# Fitting a minibinder to a thioredoxin domain

The surface this binder covers is built mostly from loops, with a little strand and helix, and it mixes aromatic rings with positively charged side chains. It belongs to a thioredoxin domain-containing protein from Bacilli.

Target sequence: MRPTIELTSLQEAEAAIERDTILLLYLSKENCSVCHSLLPKVQEVMAAFPRIHFYHADVEQIKEMAGRFSIFTVPVLLLFVEGKEMLREARFVRINDLEEKLDKISTMYLAE

The starting design, a 69-residue minibinder: NAYDGMSREEKIAYGKSVLAAFDAILEVLEAKYIQDENDDEALDKLSKVNDEILKILRVVFLEIQYLEQ

Backbone model:
Amino acid sequence: MRPTIELTSLQEAEAAIERDTILLLYLSKENCSVCHSLLPKVQEVMAAFPRIHFYHADVEQIKEMAGRFSIFTVPVLLLFVEGKEMLREARFVRINDLEEKLDKISTMYLAE
Amino acid sequence: NAYDGMSREEKIAYGKSVLAAFDAILEVLEAKYIQDENDDEALDKLSKVNDEILKILRVVFLEIQYLEQ
Repeated sequence: MRPTIELTSLQEAEAAIERDTILLLYLSKENCSVCHSLLPKVQEVMAAFPRIHFYHADVEQIKEMAGRFSIFTVPVLLLFVEGKEMLREARFVRINDLEEKLDKISTMYLAE
Repeated sequence: NAYDGMSREEKIAYGKSVLAAFDAILEVLEAKYIQDENDDEALDKLSKVNDEILKILRVVFLEIQYLEQ
């Protein structure tokens, strides 16, 4: 089970998007049962992708996140590749579909 | 229609109530279909309903942002 790195400001999120080749951003809020049930399933998937940077942000703690990333419900998964939003999943996320998409994108952009 | 006759503040409040109503509907549907995690047909239907509702919510959200600026 892979831990998230907590973002504490919009500036930190923007810096991560600029710095990291590929990152997954998990957006949630505290009073969100779907967020609590989905997160461990995503953490299990992310164990297979150690080179994708894995962040969490609370959209009630960082109010600018909703406007910046067009967040109107939670949870939201955003995948950025070279600063560009390539994947957006919200609310109900089928884990097998997520893993397949991450594998395809990882293979495309993280060849070493 | 009735929406066009609303004030700016009434339109914002109406839009937020629509977001809340659809959010509640999604929560009920998600609880039902999470119980059926081995039923691929049910999960496919939930995924499609989820996507269609999110398209509606995005339009409502953008209208609220426009009205609030």

The binder's first helix faces target T73 and R91. Its second runs from target R94 and F92, past A90, to the loop carrying S70, I71 and F72. Each variant below makes one replacement in the best design so far and is compared with it. All structures and binding outcomes here come from computation, not measurement.

## 1. I56->V

Problem: Would you expect I56->V to help this binder engage the target?

Solution: No, predicted engagement seems unaffected. Binder I56, in the second helix, makes no lasting contact with the target, and neither does valine. Trimming a carbon here apparently matters little, and I56 stays.

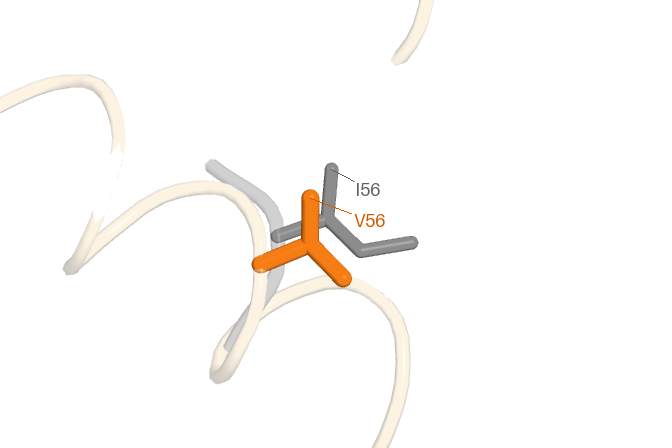
I56->V, with no target residue near enough to draw; close-ups show the old side chain in gray, the new one in orange and target residues in blue. Dashes in these pictures mark polar contacts in a single prediction; a bond that most other predictions lack is treated as absent in the text.

## 2. D44->H

Problem: Could you check whether D44->H gives the target a stronger partner?

Solution: The predicted partner is an equivalent one. Binder D44, in the second helix, forms a salt bridge with target R94. Histidine finds no stable contact, and binder L43 also loses touch with R94. The bridge looks dispensable, but with nothing gained, D44 remains.

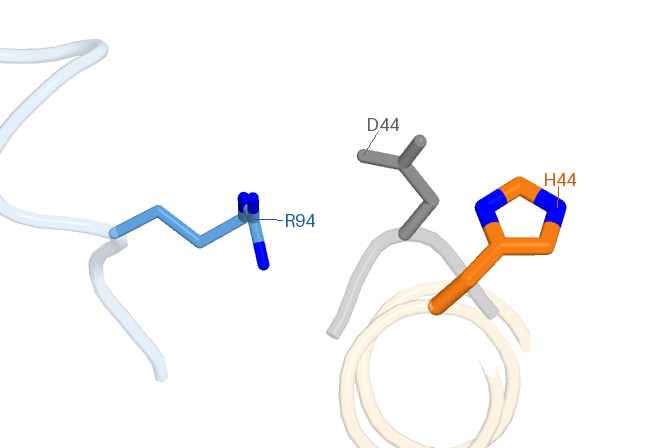
D44->H beside target R94.

## 3. L54->A

Problem: Does L54->A weaken or strengthen binding to the target?

Solution: It weakens predicted binding. Binder L54, in the second helix, rests against target F72 and A90. The alanine variant cannot be placed reliably on the target, but a lone methyl group probably leaves this nonpolar patch underfilled. L54 is kept.

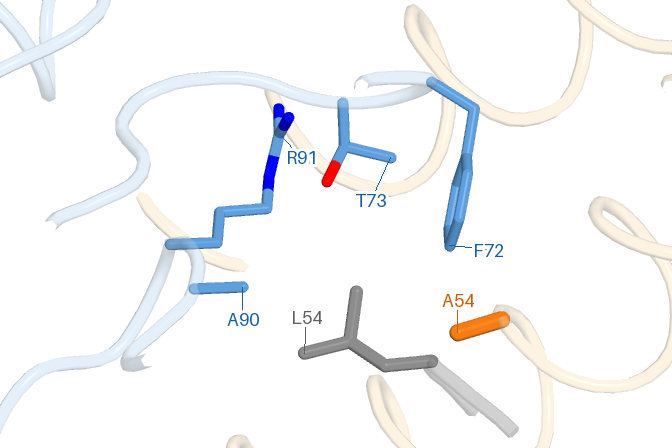
L54->A among target F72, T73, A90 and R91.

## 4. D40->W

Problem: Should D40->W help the binder engage?

Solution: No, it is expected to hinder engagement. Binder D40, early in the second helix, pairs with the positive charge of target R94. Tryptophan removes the acid and adds a bulky ring. Either could be responsible, since the variant has no dependable bound model to inspect. D40 stays.

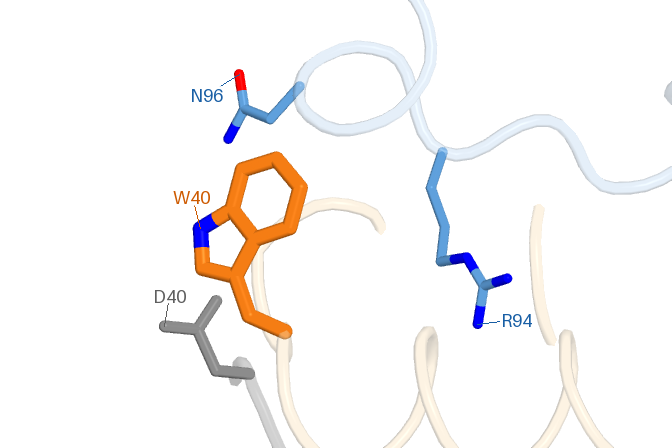
D40->W with target R94 and N96.

## 5. L57->H

Problem: Does L57->H make a stronger partner than the best design so far?

Solution: No, it is predicted to make a weaker one. Binder L57, in the second helix, lies against the ring of target F72. How the histidine variant would sit is uncertain, though its polar ring may be a poor substitute for leucine's hydrocarbon. The replacement is dropped.

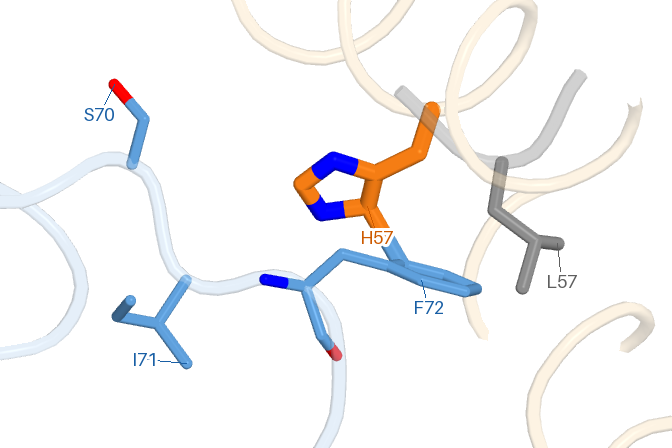
L57->H near target S70, I71 and F72.

## 6. R58->V

Problem: Is binding weaker or stronger with R58->V?

Solution: Neither; computed binding is steady. Binder R58, in the second helix, touches target F72 but also sits near the like charge of target R88. Valine keeps the ring contact and removes the charge. Any relief from repulsion seems small or offset, so R58 remains.

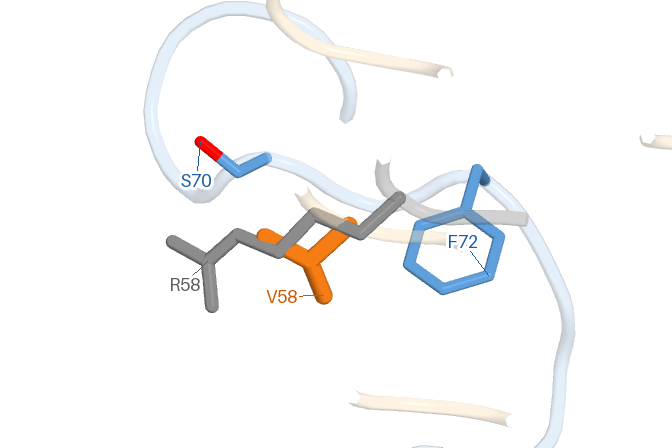
R58->V alongside target S70 and F72.

## 7. L26->K

Problem: Would you expect L26->K to improve engagement?

Solution: No, the prediction is poorer engagement. Binder L26, in the first helix, leans against target R91. Lysine would put a positive charge beside that arginine, so repulsion is a plausible cause, although no reliable bound arrangement emerges to show it. L26 is retained.

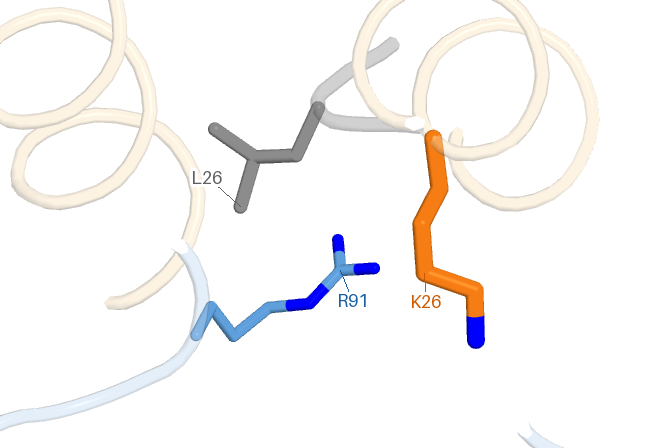
L26->K next to target R91.

## 8. D44->R

Problem: Could D44->R give the target a stronger partner?

Solution: No, the modelled partner is about as strong. The binder's salt bridge to target R94 gives way to neighbouring positive charges. That even a charge reversal is tolerated suggests position 44 contributes little, perhaps because water screens it. D44 stays.

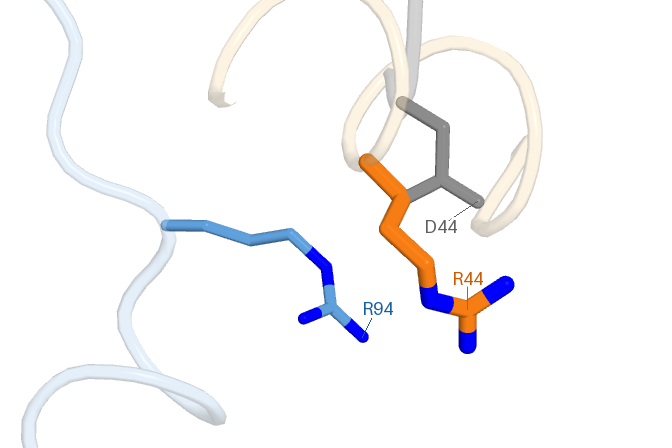
D44->R with target R94.

## 9. K48->E

Problem: Does K48->E loosen or tighten binding?

Solution: Neither; predicted binding holds level. This replacement reverses a charge on the binder's second helix, but neither lysine nor glutamate keeps a contact with the target, which probably explains the indifference. K48 is kept.

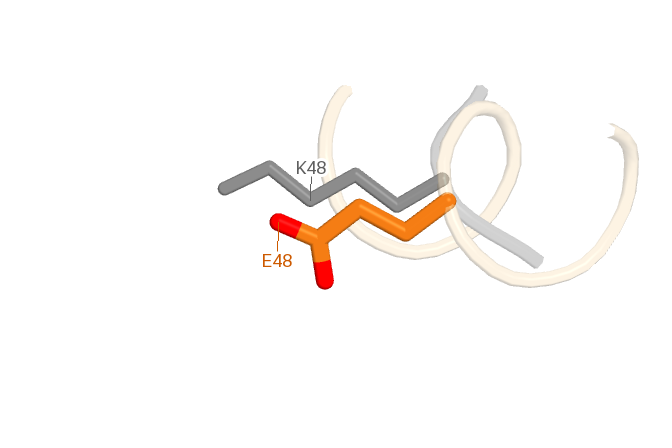
K48->E, with no target residue close enough to show.

## 10. L57->W

Problem: Would L57->W help the binder engage the target?

Solution: No, it is predicted to hinder engagement in this design. Binder L57 meets target F72, and tryptophan could in principle offer that ring a broader surface. The variant's placement is too uncertain to reveal new contacts, but the bulk may be hard to accommodate in this particular sequence. The replacement is set aside.

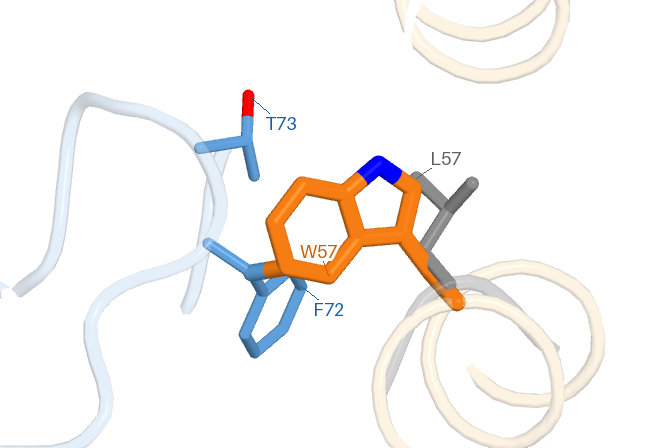
L57->W beside target F72 and T73.

## 11. L46->D

Problem: Can you tell whether L46->D yields a stronger partner?

Solution: It yields a weaker one, by prediction. Binder L46, in the second helix, covers part of target F92. No trustworthy complex emerges with aspartate, a short, charged residue that would likely give up water against the ring and get little in return. L46 stays.

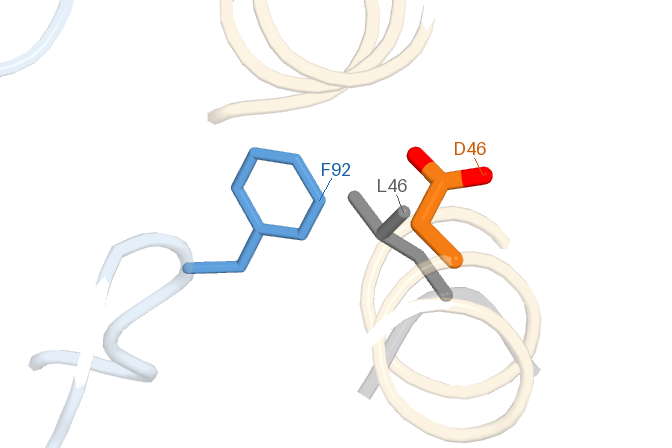
L46->D near target F92.

## 12. E27->D

Problem: Does E27->D weaken or strengthen binding?

Solution: It strengthens predicted binding. Binder E27, in the first helix, only grazes target R91, whereas aspartate forms a salt bridge with it. The charge is the same, so the shorter side chain probably positions it better. Farther away, binder Q65 gains a hydrogen bond to the backbone of target G67, which may contribute. D27 is carried forward.

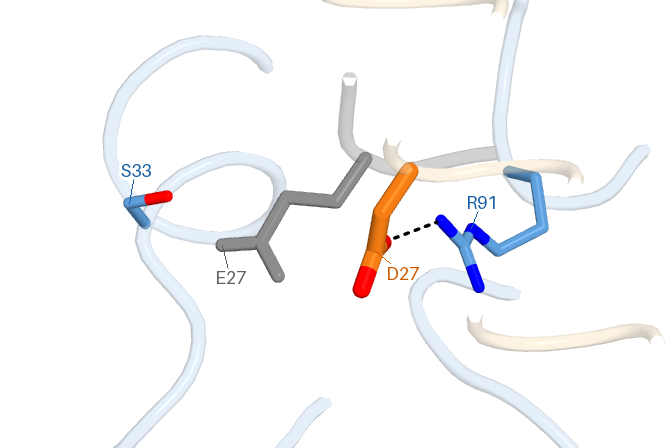
E27->D with target S33 and R91.

## 13. L43->V

Problem: Would you expect L43->V to aid engagement?

Solution: No, modelled engagement suffers. Binder L43, in the second helix, contacts target F92 and R94. Valine still reaches both, but the distant hydrogen bond between binder Q65 and target G67 disappears. The shorter side chain may shift how the helix sits, though the local contacts alone do not explain the result. L43 remains.

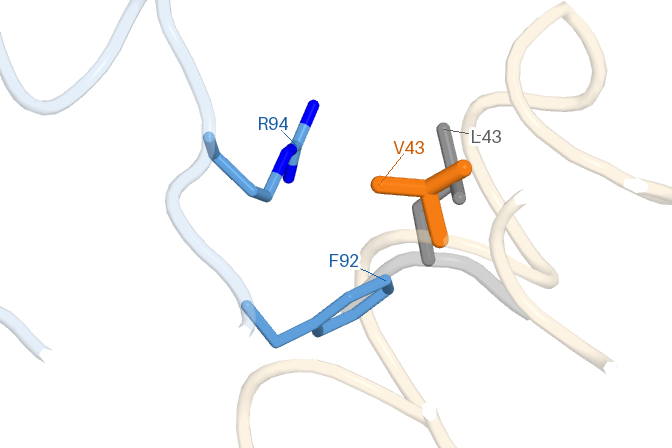
L43->V alongside target F92 and R94.

## 14. I34->G

Problem: Does I34->G offer the target a stronger partner than the best design so far?

Solution: Yes, a stronger partner is predicted. Binder I34 lies in the loop between the helices, without a persistent target contact, and glycine merely brushes target F92. So faint a touch hardly explains the gain; glycine's backbone freedom may let the loop settle more comfortably. G34 joins D27 in the best design so far.

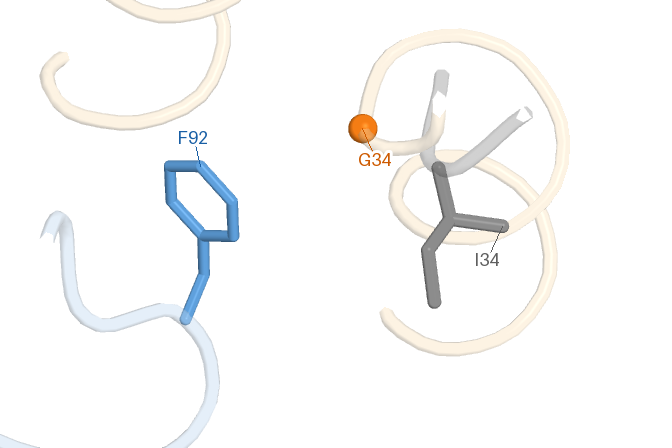
I34->G near target F92.

## 15. L57->W with D27 and G34

Problem: With D27 and G34 in the binder, does L57->W weaken or strengthen binding?

Solution: Neither; this time computed binding is steady. Tryptophan keeps leucine's contact with target F72, hydrogen bonds to its backbone and reaches target T73. Target R91 gains a backbone hydrogen bond with binder D23 and contact with binder L54. However, D23 loses its hydrogen bond to target T73, and binder F61 leaves target S70.

These gains and losses may cancel, and tryptophan is not adopted. The contrast with variant 10 suggests that a replacement's effect depends on the sequence around it.

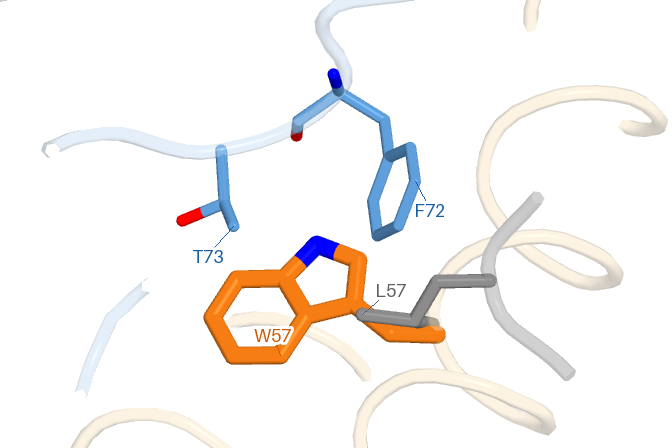
L57->W with target F72 and T73.

## 16. L57->M

Problem: Should L57->M help this binder engage the target?

Solution: Yes, it is predicted to help a great deal. Methionine rests on target F72 just as binder L57 does, so the contacts do not account for the large gain. Its flexible, unbranched chain may follow the ring more closely than leucine, without histidine's polarity or tryptophan's bulk. M57 is carried forward.

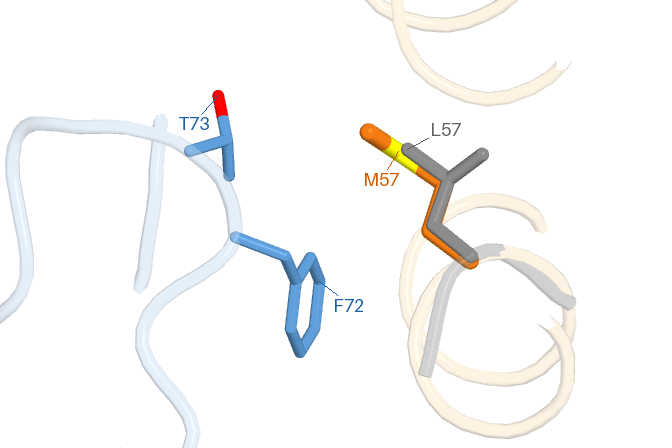
L57->M next to target F72 and T73.

## 17. L19->F

Problem: Could you check whether L19->F makes a stronger partner?

Solution: The predicted partner is weaker. Binder L19, in the first helix, scarcely reaches target F72. Phenylalanine presses against that ring, and binder L54 gains contact with it too. Yet binder D23 loses its hydrogen bond to target T73, and binder F61 parts from target S70. The added bulk may nudge the target loop out of its fit. L19 stays.

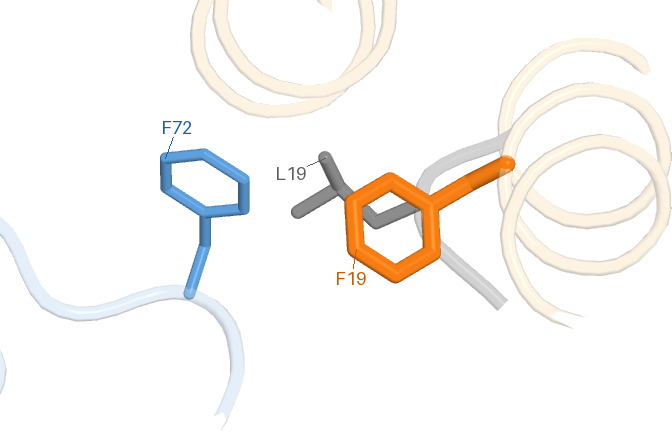
L19->F beside target F72.

## 18. D44->L

Problem: Does D44->L weaken or strengthen the binder's hold?

Solution: Neither; the predicted hold is about the same. In the best design so far, binder D44 only skims target R94. Leucine settles against that arginine while binder L43 loses contact with it, apparently trading one contact for another. D44 is kept.

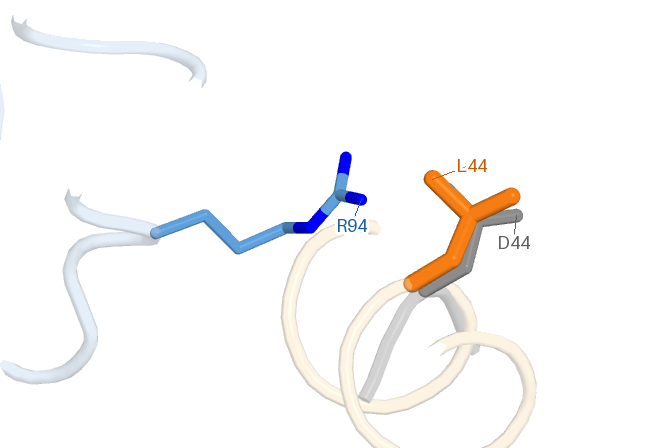
D44->L near target R94.

## What this target wants from a binder

The best design overall combines E27->D, I34->G and L57->M. It is predicted to bind far better than the start, and its interface is modelled with confidence.

Final sequence: NAYDGMSREEKIAYGKSVLAAFDAILDVLEAKYGQDENDDEALDKLSKVNDEILKIMRVVFLEIQYLEQ

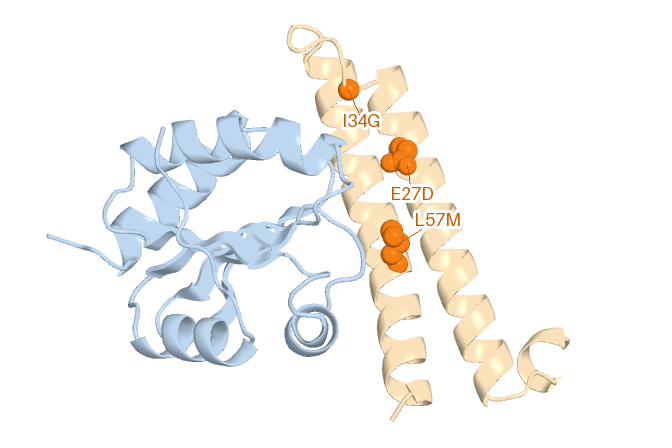
The whole final complex, with the target in pale blue, the binder in pale orange and side chains that differ from the start as orange spheres.

The predictions favor nonpolar cover for the target's phenylalanines. Binder L43 and L46 lie against target F92, joined by S47 and by N50, which hydrogen bonds to the backbone of target A90 and F92. Binder L54 covers target A90, while M57, R58 and F61 gather around target F72. Of the residues compared at binder position 57, flexible methionine is clearly preferred.

They also favor well-placed acids opposite the target's positive charges. Binder D23, D27 and E30 pair with target R91, with nonpolar L26 alongside. Binder D40 pairs with target R94, and binder E37 with target K41. In the binder's loop, glycine is preferred to isoleucine at 34, while positions 44, 48, 56 and 58 tolerate the replacements tried.

Finally, the predictions argue against shrinking binder L43 or L54, putting lysine at 26 or aspartate at 46, trading D40 for tryptophan, and adding rings at 19 or 57, which bring no benefit even where they make new contacts. This surface appears to reward a close fit more than extra bulk.